# Design review: a minibinder against a cupin type-1 domain-containing protein

Target, a cupin type-1 domain-containing protein from Actinomycetes: MTFISDVTDGFTLGPGEGRPIGHQVNLKVGQEHTPNLLAVECEFAPGFDVGAHSHSTHEEIFYVLEGEVEFFAFQPKVITSEPGSWTQWESKTGQKVTRATPGTVLYVPKGTPHGFRNPGDVKMRFLLVGTPAGHENYQQEIADLLASPPKDEEDLRRAVEEIRRRNHTEQLTPAVRAPSDM

Starting binder, 66 residues: MSLPKFDSPRYQEEYKRVKELYDKRAGGGLSEESLKTVYNIILEVYPDLSPDQVVKILVAMAKRRK

Co-folded model of the target and the binder:
């Protein structure tokens, strides 16, 4: 007789179900469910660029669902800091920025500089799966900070730096907003 | 580390909107240099915010200073 062990049940989420984090991220599975896995669905308007950055404690895959994703995941030979400059980066082995379409898998090893932008004229959507869980905390902590911000610029800057440090994230080029008129 | 700069026509247009709304809702109280600096910090970490959303944050900061 096989005995049912004390395991945690899984669950199903239908299309669009999850917990919103800001306007661009829909949490499916994360730290509130398991320490081991993150699954989020993300969407970004044409022209959005997340900026080049790295996560020392997480690795990720992206699965492109809609639109196009301009993407890289390598150590660049030369790091530059201007907005969008990462689109011209090359690795020591000659890797360059890739244009991904629906069905493409993108892999980011732990600590590897990476970034993405929407080069197209429709929204880009992807599923991001990562390990361990907890990377969603960066966006949640930023949202919480801005909902109850400190009194001045100096305290705000310090809080942002602490959030980045606590979440093991280094920003290499700034994010670029999607154009409001497009 | 220096702050990223948002020099495009879009950012300049939206900054003007933010300044206009902030002056109306909070009655001013920051130099233009300080307001622009705080605006840039907010957009660095949450670049998708609208001018109205940014102004809500700025007003909350002003309230905290009282």

The site on the target includes a helical region carrying hydrophobic I142, L146, L156 and V160 and charged E153, R157 and R164. It also takes in the loop from S148 to D152, loop residues H23, Q24 and F48, and the C-terminal stretch from P174 to M182. The binder meets it with three helices and adjoining loops. All structures and binding effects here are computational predictions, not experimental measurements.

Design 1. I57M changes an isoleucine in binder helix 3 that rests against target L146 and P149. The resulting binder is predicted to underperform the starting design by a wide margin. It cannot be placed reliably on the target, so there are no new contacts to read. A compact, branched side chain may suit this spot better than a long, flexible one. The starting design remains the best design so far.

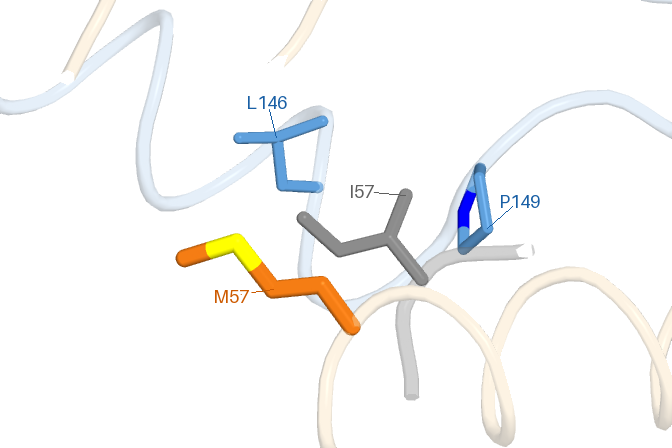
Binder edit I57M beside target L146 and P149, with the old side chain in gray, the new one in orange and target residues in blue. Each close-up shows one of several predicted models, with close polar atoms joined by dashes; only those that persist from model to model count as bonds in the text.

Design 2. L43S replaces a helix 2 leucine that lies against target R177. The predicted effect on binding is about neutral. Serine only grazes R177, while binder R65 gains a salt bridge with target E153 and binder P4 loses contact with target P174. The leucine's packing appears either dispensable or offset elsewhere. The edit is not kept.

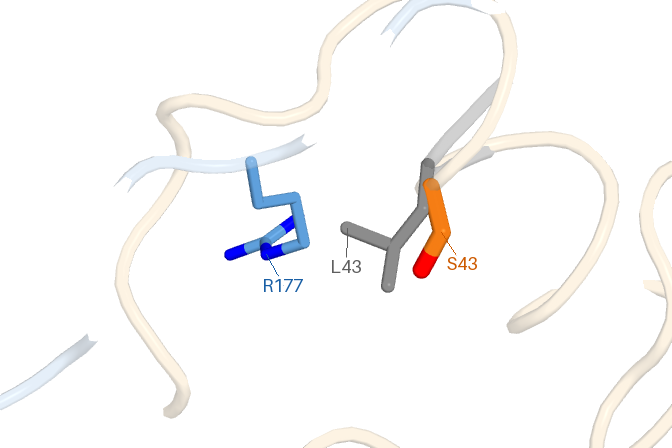
Binder edit L43S beside target R177.

Design 3. E14Y/I57F/M61D alters the binder's E14 salt bridge with target R177, its I57 contact with target L146 and P149, and its M61 contact with target P149 to D152 and L156. With these edits, predicted binding weakens sharply. No dependable bound arrangement emerges. Putting a carboxylate near target L156 and D152 could be costly, as could a bulky ring at binder position 57, but the effects cannot be separated. All are dropped.

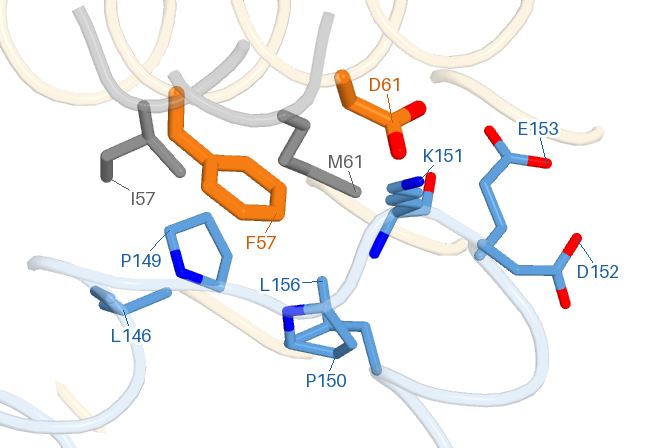
Binder edits M61D and I57F with target L146, P149 to E153, and L156.

Design 4. E14Q/V38I/L43V makes conservative changes where binder E14 pairs with target R177, V38 touches target E153 and L43 leans on target R177. What these edits do, basically, is leave predicted binding about as it was. The new I38 and V43 keep the same partners, while Q14 gives up the salt bridge and meets target M182. Binder R65 gains a salt bridge with target E153, which may compensate. The starting design stays in place.

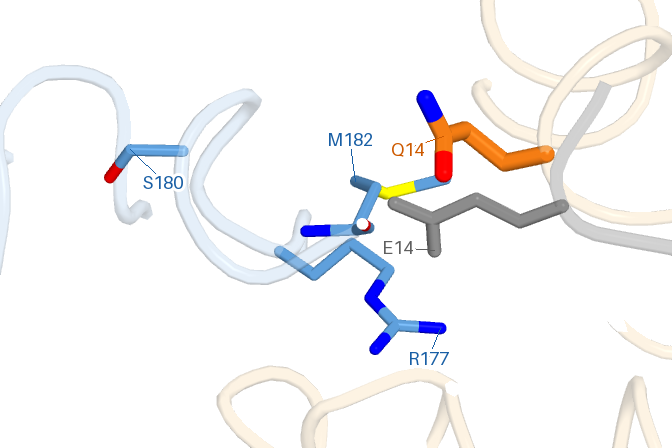
Binder edit E14Q with target R177, S180 and M182.

Design 5. Y46D changes a tyrosine in the loop after binder helix 2, where it lies on target I142 and L146. The prediction: a better binder. Aspartate only brushes target H23 and L146, and neighbouring binder V45 now reaches L146. The contacts do not clearly explain the gain, though a small polar residue may let the loop settle while valine covers the hydrophobic surface. Y46D is carried forward.

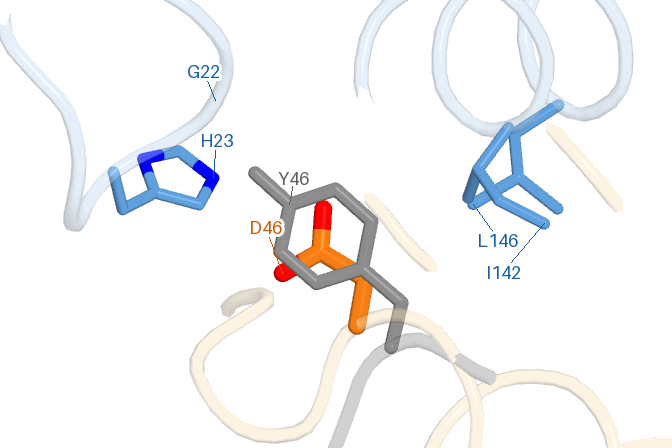
Binder edit Y46D with target G22, H23, I142 and L146.

Design 6. M61F replaces the helix 3 methionine nestled among target P149, K151, D152 and L156. With this edit, the binder's modelled hold on the target loosens greatly. Phenylalanine keeps those neighbours and adds target E153, but binder I57 loses contact with target P149. A rigid ring probably shifts the helix where flexible methionine can adapt to the surface. M61 stays.

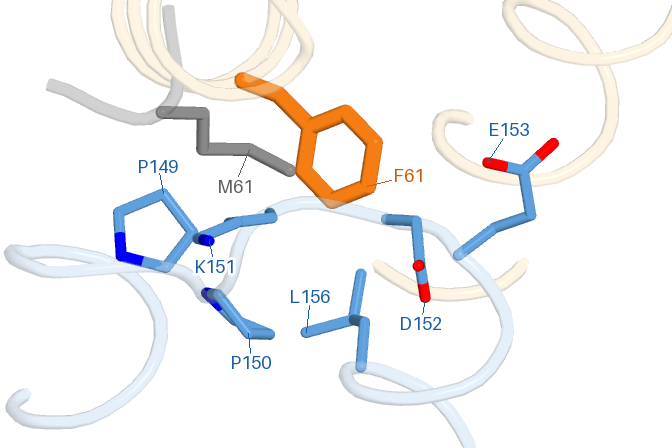
Binder edit M61F with target P149 to E153 and L156.

Design 7. M1D/R10M/I41M changes binder M1, which skims target R164; R10, which lies against target S180 and the like-charged R177; and I41, which sits on target L156 and R157. This binder is predicted to underperform the best design so far. The new D1 makes no lasting contact, M10 runs along target R177 to S180, and M41 adds target E153. Binder V45 loses target L146. Removing a likely charge repulsion is not enough here, and no single edit can be blamed. None is kept.

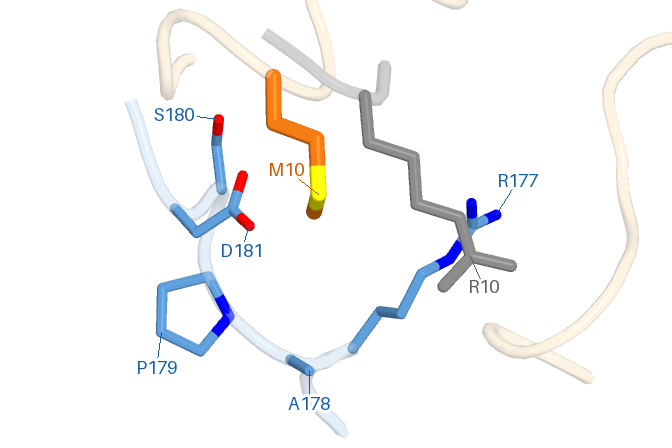
Binder edit R10M with target R177 to D181.

Design 8. E44N replaces the helix 2 glutamate that forms a salt bridge with target R164. The computed effect on binding is roughly neutral. Asparagine hydrogen-bonds to R164 instead, binder D46 gains a hydrogen bond to target H23, and binder P47 meets target V176. A better fit around the shorter side chain may balance the lost charge pairing. The edit is set aside.

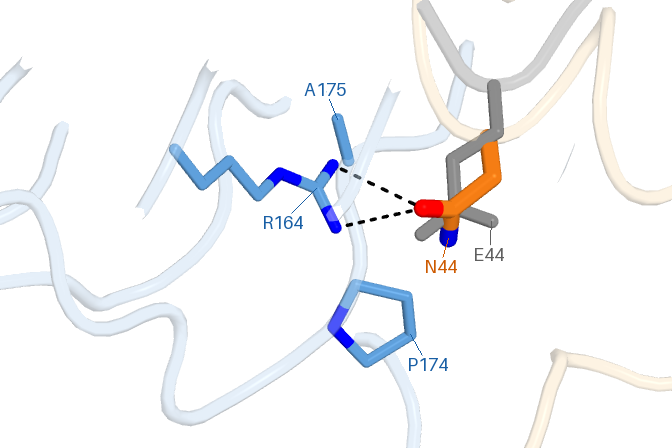
Binder edit E44N with target R164, P174 and A175.

Design 9. P4T changes a proline in the binder's N-terminal loop that touches target P174. With P4T, predicted binding holds about steady. Threonine has no consistent target partner, which suggests that this peripheral contact contributes little. The best design so far keeps P4.

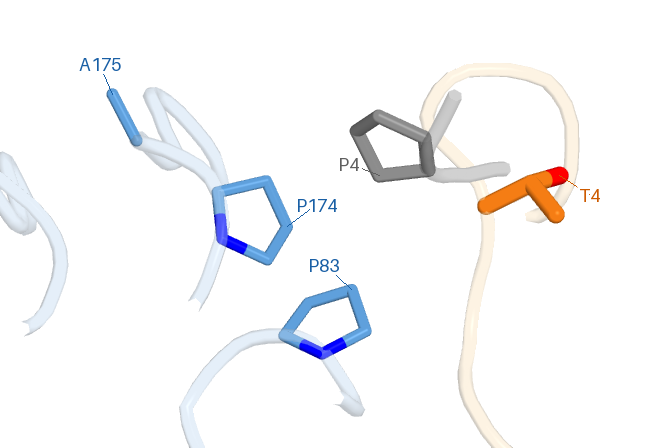
Binder edit P4T with target P83, P174 and A175.

Design 10. E44D shortens the binder glutamate paired with target R164 by one methylene group. What it does, basically, is boost predicted binding. Aspartate keeps the salt bridge, binder D46 hydrogen-bonds to target H23, and binder P47 regains contact with target A175. Asparagine also brings the H23 bond without a net gain, so the likely advantage is short reach combined with negative charge. E44D joins Y46D in the best design so far.

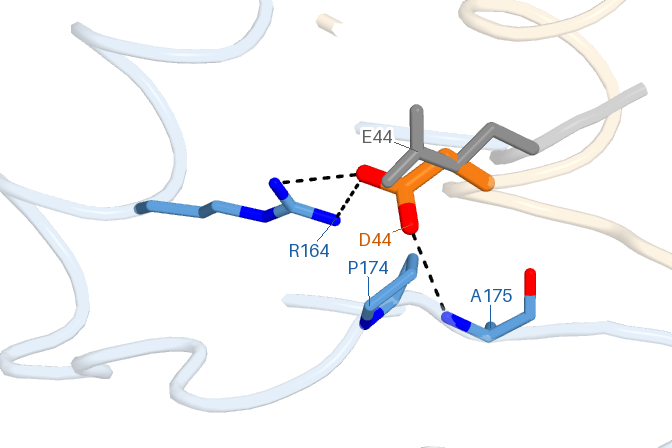
Binder edit E44D with target R164, P174 and A175.

Design 11. L3Y/R10E/P51Y changes binder L3 and P51, neither in regular contact with the target, and reverses the charge of binder R10 beside target R177. With these edits, the binder's hold is expected to loosen greatly. Neither Y3 nor E10 finds a stable partner, and Y51 only grazes R177. Binder Y11 loses both its packing and its hydrogen bond to that residue's backbone. The fit along the target's C-terminal stretch seems disturbed, though this design cannot show by which edit. The set is discarded.

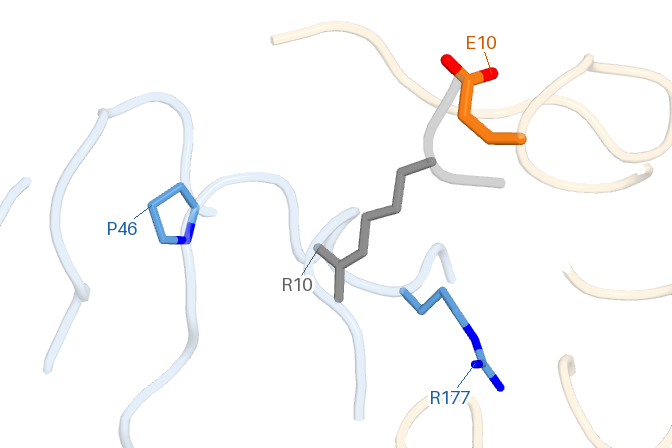
Binder edit R10E with target P46 and R177.

Design 12. P51Y alone replaces the proline early in binder helix 3, which has no persistent target contact. The prediction: a worse binder. Tyrosine reaches target M182, but the binder loses the E14 salt bridge to target R177, the V45 contact with target L146 and the D46 bond to target H23. Proline often suits the start of a helix, and a large ring here may displace the surrounding interface. This could explain part of the larger drop in design 11. P51 stays.

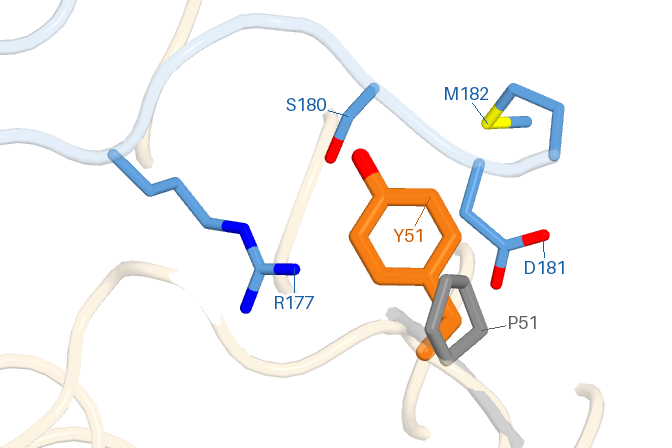
Binder edit P51Y with target R177, S180, D181 and M182.

Design 13. I42W enlarges a helix 2 isoleucine that makes only light contact with target L156. The binder is predicted to fall far below the best design so far. Tryptophan spreads over target L145, L146, P149, P150 and L156, while binder V45 loses L146 and binder M61 loses L156. The indole probably wedges into a space that its neighbours already fill well, gaining contacts at their expense. The edit is dropped.

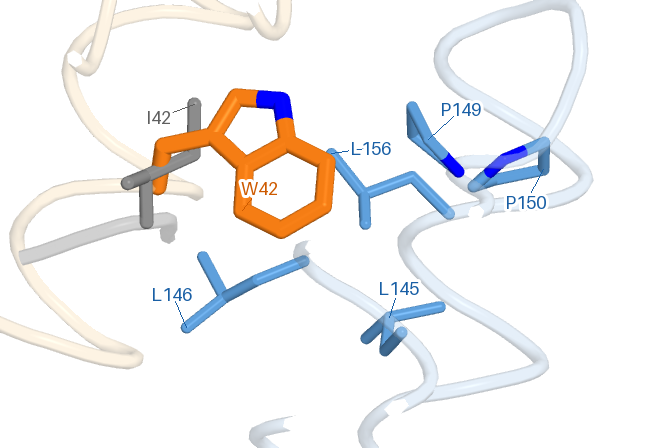
Binder edit I42W with target L145, L146, P149, P150 and L156.

Design 14. R64K changes a helix 3 arginine that hydrogen-bonds to target S148 and the P149 backbone and lies along target K151. The modelled effect on binding is about neutral. Lysine keeps these interactions and adds the target's S148 backbone and P150, while binder Y11 lets go of target R177. Either long, basic side chain seems able to serve this loop. R64 is retained.

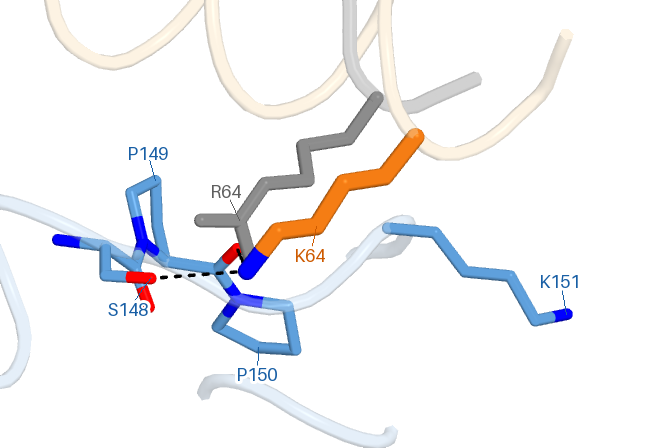
Binder edit R64K with target S148 to K151.

Design 15. E14A removes the helix 1 carboxylate paired with target R177. With E14A, computed binding weakens severely. Alanine touches target M182, the salt bridge is gone, and binder Y11 also loses its contacts with R177. Neither loss alone explains the result, since design 4 tolerates the first and design 14 the second. Losing both may be what matters, or the position may need a longer polar side chain such as glutamate or glutamine. E14 stays.

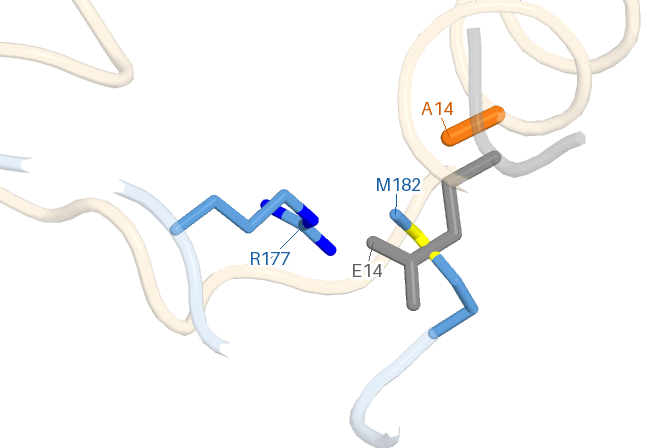
Binder edit E14A with target R177 and M182.

Design 16. L3Y/R10E/D48S changes binder L3, which has no regular target partner; R10, which sits against target R177; and loop residue D48, which hydrogen-bonds to target Q24. What the set does, basically, is boost predicted binding. Y3 now lies on target R157 and V160, E10 on target M182, and S48 against target H23 and Q24. Binder Y11, E14 and R17 also engage M182, although binder D46 leaves H23. Less positive charge on helix 1 may help it approach the stretch around target R177. However, L3Y/R10E also appears in the much weaker design 11, so any benefit depends on context, and D48S is not isolated. All three edits are carried forward.

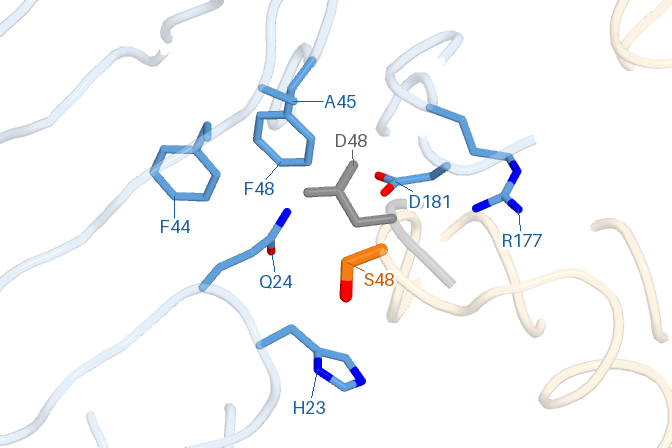
Binder edit D48S with target residues including H23, Q24, F48 and R177.

Design 17. F6L replaces a phenylalanine in the binder's N-terminal loop that lightly touches target P83, P174 and A175. The prediction: a weaker binder. Leucine makes no sustained contact, and binder Y3, P4 and E10 lose target R157, P174 and M182, respectively. The ring may position the N-terminal segment so that its neighbours can reach the target. F6 is retained.

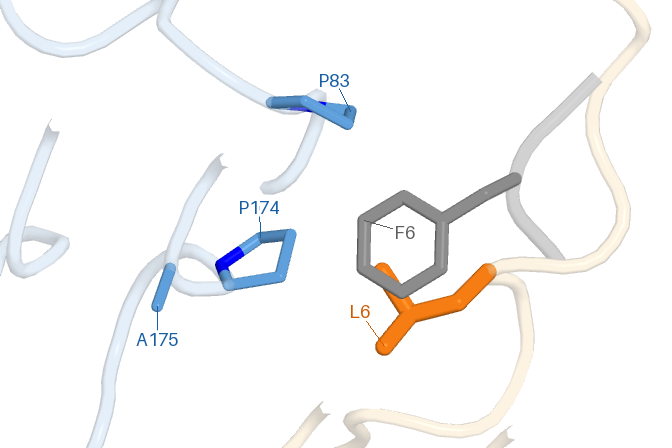
Binder edit F6L with target P83, P174 and A175.

Design 18. R17H changes the helix 1 arginine that hydrogen-bonds to the backbone of target M182. With R17H, the binder's predicted hold on the target loosens. Histidine finds no lasting partner, probably because it is shorter and mostly uncharged. The edit is not kept.

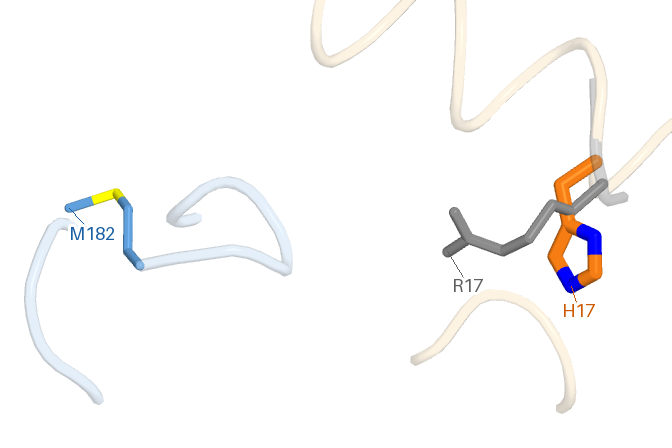
Binder edit R17H beside target M182.

The best design overall is design 16, which carries L3Y/R10E/E44D/Y46D/D48S. It is predicted to bind far better than the starting design, and its interface is modelled with confidence.

Final binder: MSYPKFDSPEYQEEYKRVKELYDKRAGGGLSEESLKTVYNIILDVDPSLSPDQVVKILVAMAKRRK

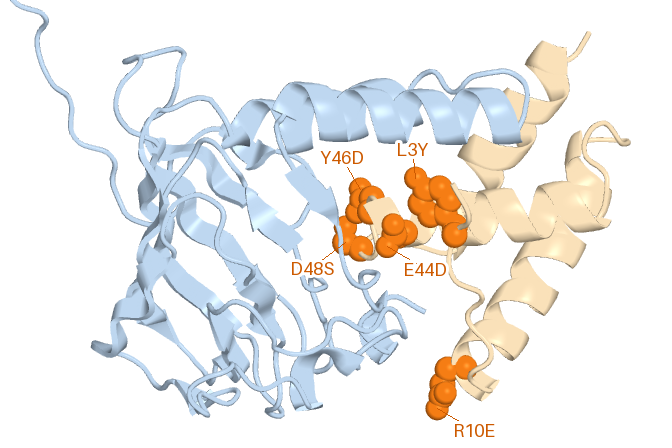
The whole final complex, with the target in pale blue, the binder in pale orange and side chains that differ from the start as orange spheres.

Against the target's hydrophobic helical surface and the loop around P149, the predictions favor medium-sized nonpolar side chains: binder I41, I42, V45, I57 and M61. Shape appears to matter as much as hydrophobicity, since I42W, I57M and M61F each carry a large predicted penalty. Beside this patch, they favor a short acid at binder position 44 to pair with target R164, and accept arginine or lysine at binder position 64 beside target S148.

In the binder loop after helix 2, the predictions favor small polar residues near target H23 and Q24. Aspartate at 46 helps on its own, whereas serine at 48 is supported only together with binder Y3 and E10. The backbones of binder P47 and L49 hydrogen-bond to target R177 in both the starting and final models.

Along the target's C-terminal stretch, the predictions favor a long polar side chain at binder position 14, with glutamate the best supported, and arginine at binder position 17 to reach target M182. Binder P4 and L43 look tolerant of change. The edits to avoid, by these predictions, are those that trim binder E14 or R17, force large rings into the hydrophobic patch, or replace binder F6 or P51 just because they make little direct contact.